The target is a CBS domain-containing protein from Bacteroidota.

Target sequence: MIANELISQTLFPVQTSDTGEEVLQQMQVYHVRHLPIVNHEQLLGVISEDDILIHEIKEAIGTYRLSFLRPYVIENEHLFEVMTKMGRFQLTVIPVIDKEENYLGVITMEDLLQYFATHFSFADPGSIIVIESARGHYSLAEIARVAESEDITILSSFINSIPDTNRIYITLKLNRQDVAGFKATLERFGYEVSASFSEMEYHDGLKDRFDSLMSYLNI

Starting binder sequence: MSEEKKKKLEEMMEEVERFAFGAYFFLLIMKGISGDEEYLKRLVKVAKRAVEKLYEELLKEVEKS

The two are predicted to dock like this:
């Protein structure tokens, strides 16, 4: 999946002639805190809700004194690069441009979540853990051998760098609910378990199952 | 309620659960990337709304009978 395939079909950019009030209303409707500023198919930058709130909202955003952060992805960048940039810049949207720097569209946080949740969902219950390691200590082969020795299958993994350090986070989706032994063994191998989420407890009713999911999402 | 409807409702709930687990995975990855509490809180709201929409479809099916 590449950035061009994730472009929103419903969210339009703003122009320098739009007022802060108009931009805030659009942010509310689409549940975003950022919008791309585009003139003549050229990305000028990204305006945030915070940028607007420190200015007069009845004035055109073109009159605002902004530092003009201009985060973007290129149309053929992979989904993981889109996620990394969006998280590092703490964006609710990220613009997409071509190699000639023409504006192609924007990807929203909701678009990413929808794609990820539908394409990385798994039928079987299990758990998710986040471990931390120095980059030079990390060994996926070692982690997989430990999982196999515990009769655990690693269904998915994602690795990201911790800014300004030589450390990484490794997020693992596992096919087992009870992974205490696995976590303990990883700790003995020098990995630090920084988060752990297990399959929900048994529930009989649809309402109770739903409430449990909603509680779980409060990470 | 018929056995066929009970099976349909269970399938719908299983879909809600599968989607929510996928959303958990997304949220944890993004938490690892950003680490910002207010940003994470907004991601959680987006995920909750998406799961709620799926569950609301199930509730409409319950109310058909």
């Amino acid at each position: 999946m590449i950035a061009n395939e994730l472009i929103s079909q419903t969210l339009f950019p703003v122009q320098t002639s739009d007022t802060g009030e108009e931009v805030l209303q659009q942010m509310q409707v689409y549940h975003v805190r950022h919008l791309p500023i585009v003139n003549h198919e050229q990305l000028l930058g990204v305006i945030s809700e915070d940028d607007i709130l420190i200015h007069e909202i009845k004035e055109a955003i073109g009159t605002y004194r902004l530092s003009f952060l201009r985060p973007y992805v290129i149309e053929n960048e992979h989904l993981f690069e889109v996620m990394t940039k969006m998280g590092r810049f703490q964006l609710t949207v990220i613009p997409v441009i071509d190699k000639e720097e023409n504006y192609l569209g924007v990807i929203t946080m909701e678009d990413l979540l929808q794609y990820f949740a539908t394409h990385f969902s798994f039928a079987d219950p299990g758990s998710i853990i986040v471990i931390e390691s120095a980059r030079g200590h990390y060994s996926l082969a070692e982690i997989a051998r430990v999982a196999e020795s515990e009769d655990i299958t690693i269904l998915s993994s994602f690795i990201n760098s911790i800014p300004d350090t030589n450390r990484i986070y490794i997020t693992l989706k596992l096919n087992r609910q009870d992974v205490a032994g696995f976590k303990a063994t990883l700790e003995r191998f020098g990995y630090e378990v920084s988060a752990s989420f297990s399959e929900m407890e048994y529930h009989d009713g649809l309402k109770d199952r739903f409430d449990s999911l909603m509680s779980y999402l409060n990470i | 309620m018929s056995e066929e409807k009970k099976k349909k409702l269970e399938e719908m709930m299983e879909e809600v659960e599968r989607f929510a687990f996928g959303a958990y995975f997304f949220l944890l990855i993004m938490k690892g990337i950003s680490g910002d509490e207010e940003y994470l809180k907004r991601l959680v709201k987006v995920a909750k709304r998406a799961v709620e929409k799926l569950y609301e479809e199930l509730l409409k099916e319950v109310e058909k009978s």

Every structure and outcome here is a computed prediction, and none has been checked by experiment.

## Round 1: F21A

The binder's F21, in helix 1, rests against target E199 and M200. Is predicted binding worse or better with F21A?

Prediction: Better. The alanine touches target F197, and binder F25 gains target F158, although binder G32 loses a backbone hydrogen bond to target N160. Removing the bulky ring may let the helix settle more comfortably. This variant becomes the working design.

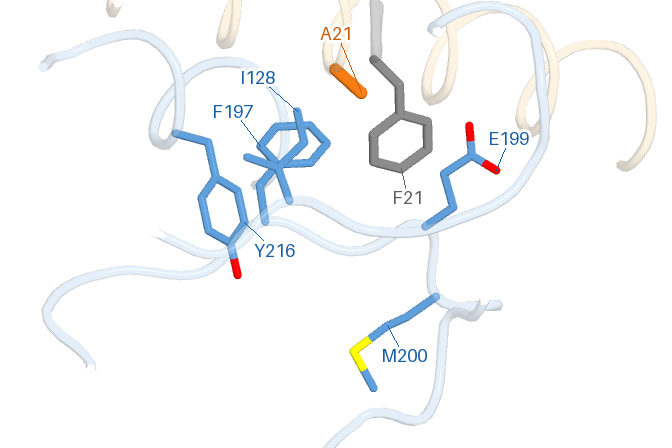
F21A, with the old side chain in gray, the new one in orange, and target residues including F197, E199 and M200 in blue. Each close-up shows one of several predicted models, with close polar atoms joined by dashes; the text goes by what most predictions agree on, which may be fewer bonds.

## Round 2: M13D/Y39K

Binder M13, in helix 1, touches target L206 and R209. Binder Y39, in helix 2, lies against target G87, Q90 and L91 and hydrogen-bonds to the backbone of M86 and L91. Is M13D/Y39K an improvement or a regression over the working design?

Prediction: A large regression. The aspartate only grazes target L206, the lysine keeps just Q90, and binder E10 loses its salt bridge to target R209. Charged side chains probably replace the lost packing poorly, but neither mutation can be singled out.

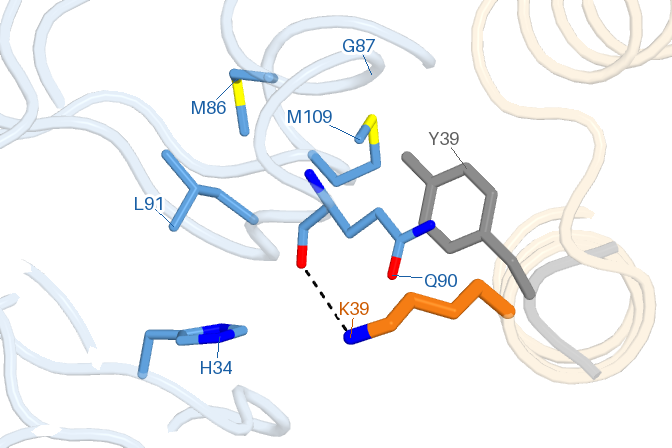
Y39K beside target M86, G87, Q90 and L91.

## Round 3: E17Y

In helix 1, binder E17 forms a salt bridge with target R209 and leans on L213. Quick sanity check on E17Y: gain, loss, or wash?

Prediction: Wash. The tyrosine keeps target L213, reaches P125, Q177, F197, S198 and E199, and hydrogen-bonds to the G126 backbone. These contacts may merely make up for the lost salt bridge. The working design keeps E17.

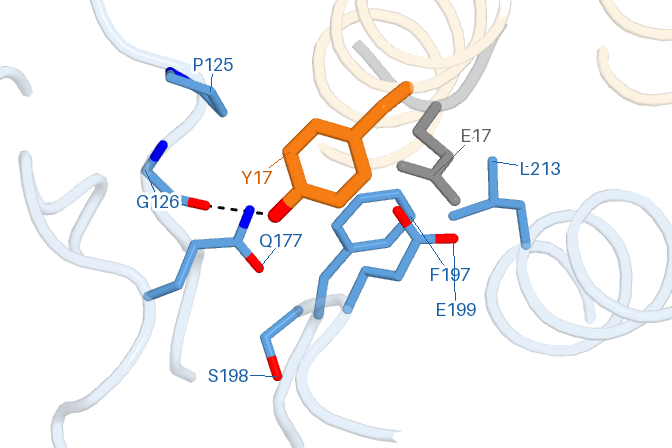
E17Y among target P125, G126, F197, E199 and L213.

## Round 4: Y39L

Binder Y39 hydrogen-bonds to the target backbone at M86 and L91, which a leucine side chain cannot do. Is modelled binding worse or better with Y39L?

Prediction: Neither; about the same. The leucine sits against target Q90 and M109, so hydrophobic contact may compensate for the missing hydrogen bonds. Y39 stays.

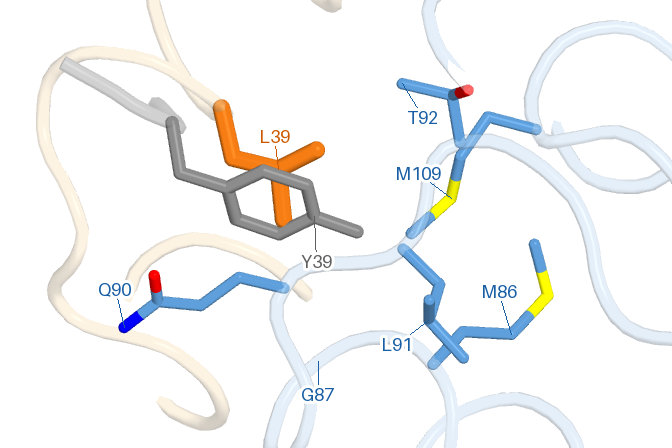
Y39L near target M86, Q90, L91 and M109.

## Round 5: V16Y/F25W

In helix 1, binder V16 only brushes target L213, while binder F25 lies on the target's strands at I128, S156, F158 and T171. Is V16Y/F25W an improvement or a regression?

Prediction: A large regression. The tyrosine finds no lasting contact. The tryptophan adds target F122 and K173, but the binder shifts and its E10 loses the salt bridge to target R209. Extra bulk at either position may push the helix out of place.

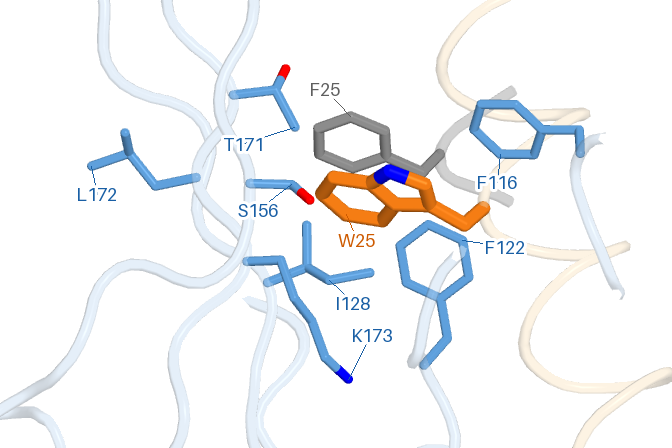
F25W with target F122, I128, S156, T171 and K173.

## Round 6: L28R/V46S

Binder L28, in helix 1, contacts target F158 and I219. Binder V46, in helix 2, contacts target M109 and E110. Is L28R/V46S a gain, a loss, or a wash?

Prediction: Gain. The arginine lies against target V130 and I219. The serine just grazes target L113, which binder A47 now touches. Arginine's long stem may supply useful packing, or the smaller serine may let helix 2 settle, but their effects are not separated. Both mutations join F21A in the working design.

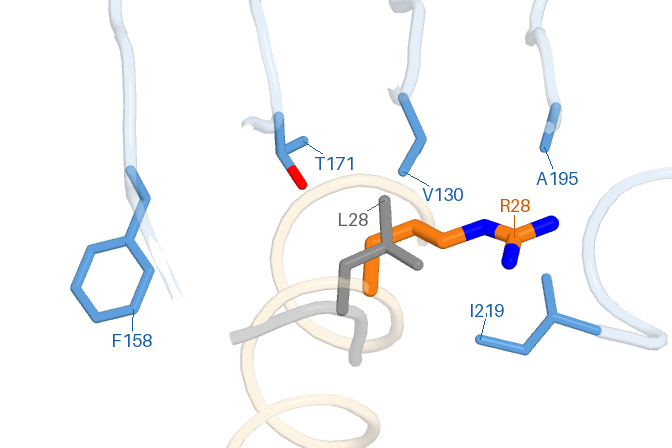
L28R alongside target V130, F158 and I219.

## Round 7: D36N

D36, in the loop between the binder's helices, touches target Q90. Is predicted binding worse or better with D36N?

Prediction: Worse. The asparagine keeps that contact and even adds a hydrogen bond to Q90, so the local contacts do not explain the decline. A new hydrogen bond does not guarantee a better design.

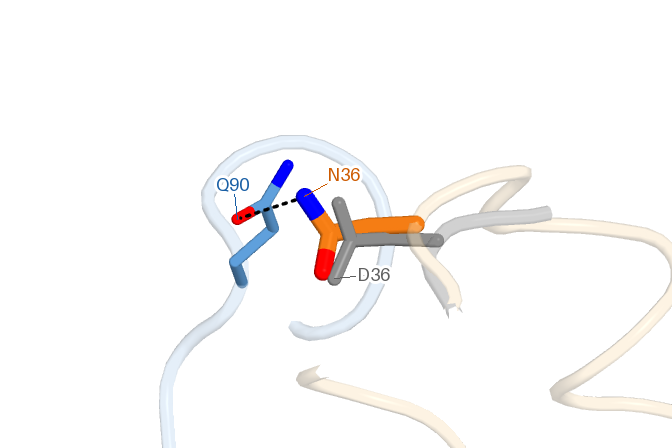
D36N next to target Q90.

## Round 8: E17M

Binder E17 still pairs with target R209 and touches L213. In computed binding, is E17M an improvement or a regression?

Prediction: A regression. The methionine gives up both partners and meets target E199 instead. Tyrosine lost the salt bridge without a penalty in round 3, so the likely difference is that methionine also leaves L213 and offers little in return.

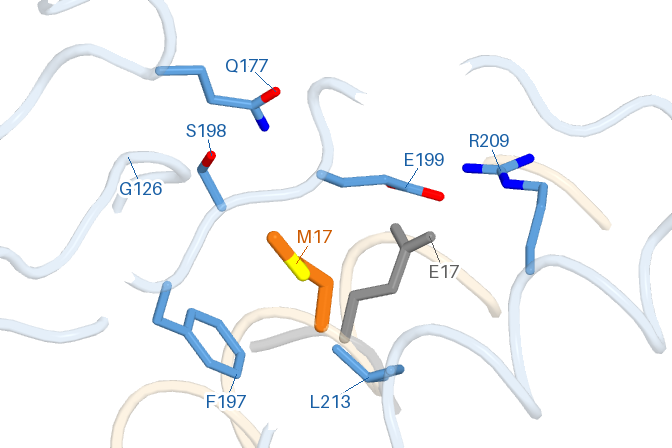
E17M with target E199, R209 and L213.

## Round 9: F25N/G32Y

Binder F25 now contacts target F116, I128, S156 and T171. Binder G32, late in helix 1, skims target N160 and S161. Quick check on F25N/G32Y: gain, loss, or wash?

Prediction: A large loss. The binder cannot be placed reliably on the target, so its new contacts are unknown. A polar group on a largely hydrophobic patch, a ring crowded into glycine's space, or both could be responsible.

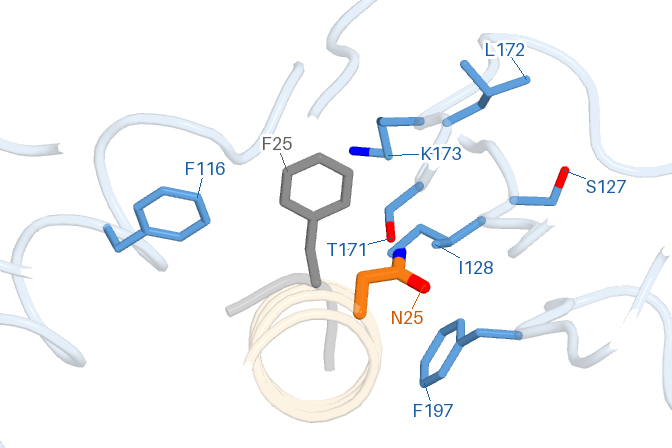
F25N, with the variant laid onto the earlier design's pose, near target F116, I128 and T171.

## Round 10: I29Q

In helix 1, binder I29 nestles among target M83, F116 and F158. Is binding expected to be worse or better with I29Q?

Prediction: Far worse. The binder adopts a different pose, in which the glutamine hydrogen-bonds to the backbone of target Y64 and L66. The original hydrophobic site probably cannot satisfy a buried amide.

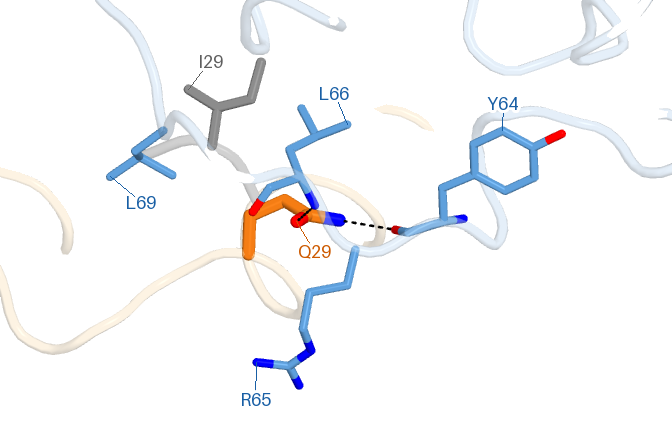
I29Q, with the old binder laid onto the variant's pose, beside target Y64, R65, L66 and L69.

## Round 11: F25A/K31R

Binder F25 covers target F116, I128, S156 and T171, and binder K31, further along helix 1, touches target I219. Is F25A/K31R an improvement or a regression?

Prediction: A large regression. The alanine touches target F116 and F122, while the arginine has no stable partner. Binder L27 and R28 also lose target I219, and binder Y24 loses target I128. The looser hold around I219 may matter, though this round alone cannot say which mutation causes it.

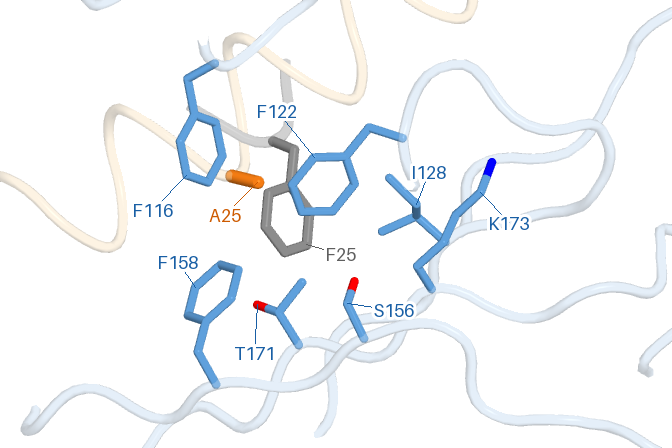
F25A amid target F116, F122, I128 and T171.

## Round 12: F19Y/Y24V

In helix 1, binder F19 meets target Q114 and A117, while binder Y24 spans target I128, S196, F197, Y216 and I219. Does F19Y/Y24V bring a gain, a loss, or a wash?

Prediction: A large loss. No dependable bound arrangement emerges. Valine is probably too short to bridge the target's strands and C-terminal end as Y24 does, but the added hydroxyl at binder position 19 could also contribute.

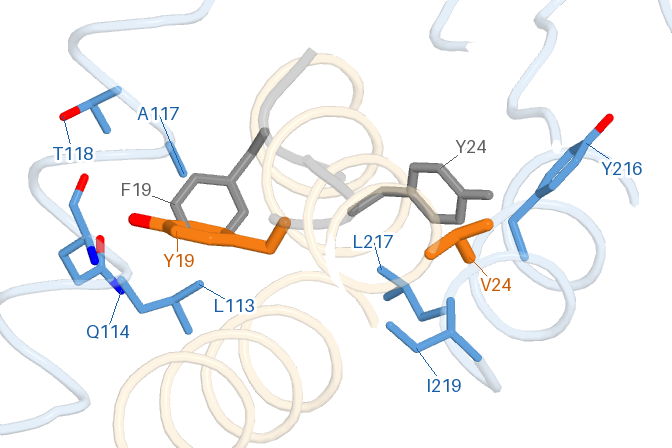
F19Y/Y24V, with the variant laid onto the earlier design's pose, near target Q114, A117, Y216 and I219.

## Round 13: L43I/Y55F

In helix 2, binder L43 touches target M109, and binder Y55 rests on target L206 and F210. Is modelled binding worse or better with L43I/Y55F?

Prediction: Worse. Both positions keep their partners, and the phenylalanine adds target K207. Elsewhere, binder F25 loses target I128, and binder S34 loses its hydrogen bond to the target's G87 backbone. Either mutation might subtly disturb the fit, but the contacts give no clear cause.

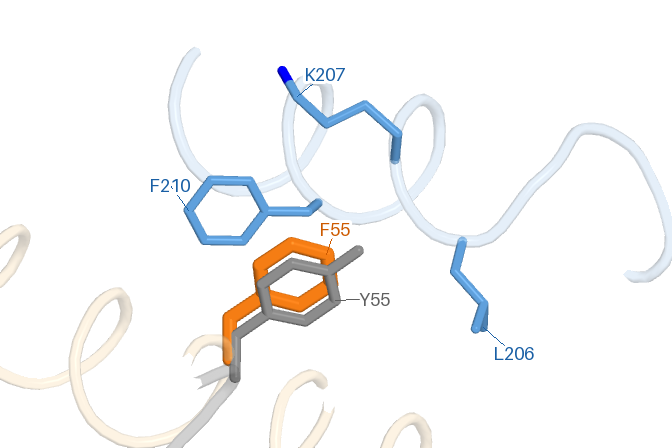
Y55F against target L206, K207 and F210.

## Round 14: R42Q/R49P

In helix 2, binder R42 sits against the like-charged target R33. Binder R49 touches target H31 and forms a salt bridge with E110. Is R42Q/R49P an improvement or a regression?

Prediction: A regression. The glutamine still touches target R33, without the repulsion, but the proline makes no consistent contact. Losing the salt bridge and putting proline in a helix may outweigh any relief. Neither mutation is tested alone.

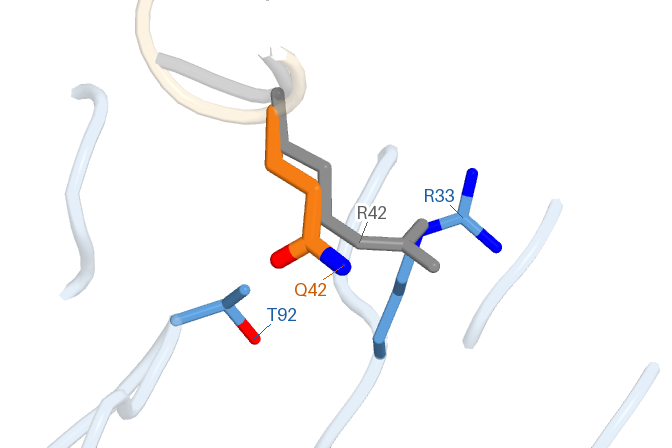
R42Q beside target R33 and T92.

## Round 15: I33M

Near the end of helix 1, binder I33 fits against target M83, T84 and G87. Quick sanity check on I33M: gain, loss, or wash?

Prediction: Loss. The methionine keeps target M83 and T84 but loses G87. Compact, branched isoleucine may suit this helical surface better than a flexible chain.

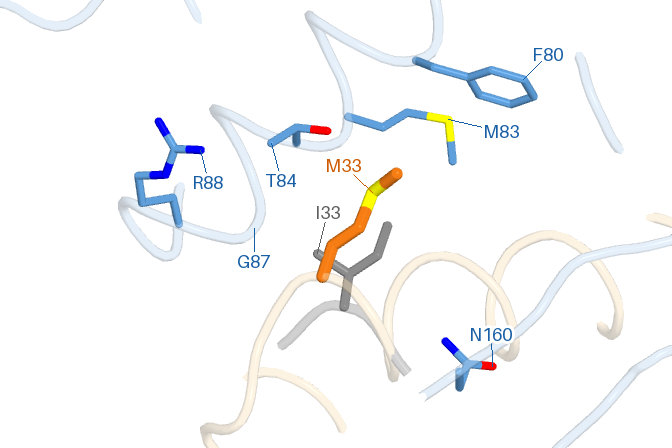
I33M near target M83, T84 and G87.

## Round 16: A23E

Binder A23, in helix 1, lies just within reach of target L113, A117 and L217. Is predicted binding worse or better with A23E?

Prediction: Neither; essentially unchanged. The glutamate rests on target L113, perhaps using its carbon stem while the charge stays exposed to water. The working design keeps A23.

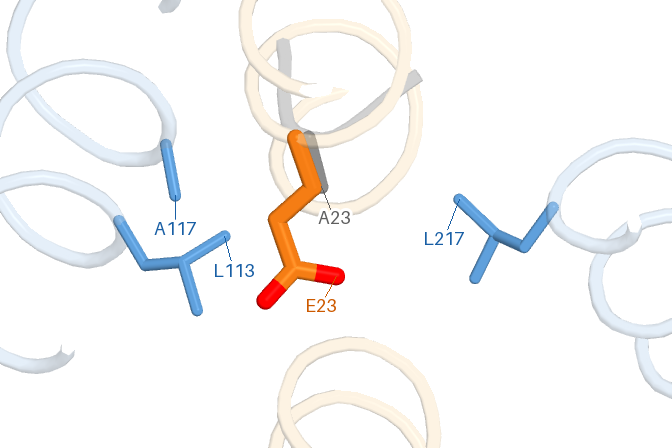
A23E with target L113, A117 and L217.

## Round 17: F25A

Binder F25, which contacts target F116, I128, S156 and T171, now changes on its own. Is F25A an improvement or a regression?

Prediction: Neither; it performs on par. The alanine touches only target F122, so the ring seems less important than its contacts suggest. This points to K31R, alone or in combination with F25A, as the trouble in round 11. F25 stays in the working design.

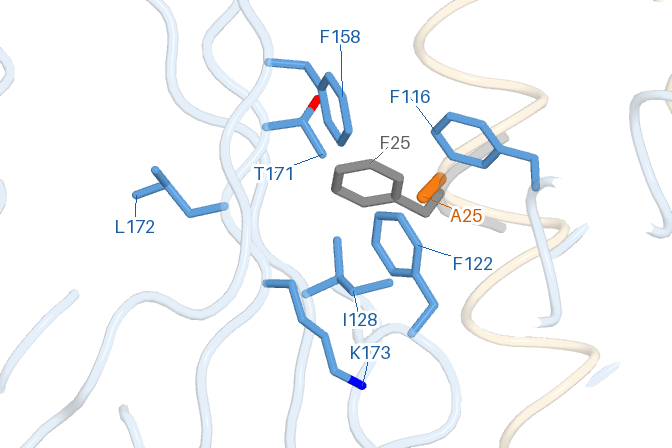
F25A near target F116, F122, I128 and F158.

## Round 18: R28V

Binder R28 stretches along target V130 and I219. Is R28V a gain, a loss, or a wash?

Prediction: Loss. The valine touches target V130 and T171 but misses I219, and binder L40 loses that partner too. Both leucine and arginine reach I219 from position 28, which suggests that length matters here.

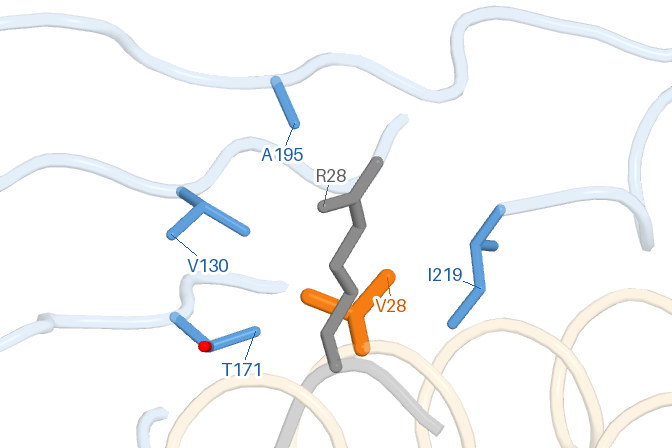
R28V among target V130, T171, A195 and I219.

## What this target wants

The best design overall is the one from round 6, carrying F21A/L28R/V46S. It is predicted to bind better than the start, and its interface is modelled with confidence.

Final binder sequence: MSEEKKKKLEEMMEEVERFAAGAYFFLRIMKGISGDEEYLKRLVKSAKRAVEKLYEELLKEVEKS

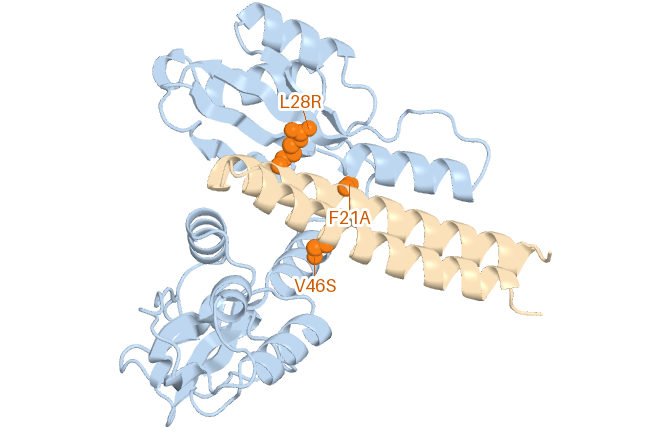
The whole final complex, with the target in pale blue, the binder in pale orange, and the side chains changed by F21A/L28R/V46S as orange spheres.

The predictions favor a largely hydrophobic face on binder helix 1, with isoleucine at 29 against target M83, F116 and F158, and at 33 against target M83, T84 and G87. Binder Y24 and F26 add broad aromatic contact, although Y24 is changed only in a pair and F26 never. Position 21 does better with alanine than phenylalanine, and position 28 favors a side chain long enough to reach target I219.

Around that face, the predictions favor keeping binder D36 in the loop and E17 against target R209 and L213, with tyrosine an even trade at 17. Paired mutations give less direct support for binder M13, K31, S46 and R49. Taken singly, Y39L, A23E and F25A are tolerated but bring no gain.

The predictions argue against a polar side chain at binder position 29, methionine at 17 or 33, valine at 28 and asparagine at 36. They also disfavor introducing charges at 13 and 39 together, enlarging 16 and 25 together, and the pairs F25N/G32Y, F25A/K31R, F19Y/Y24V, R42Q/R49P and even the conservative L43I/Y55F.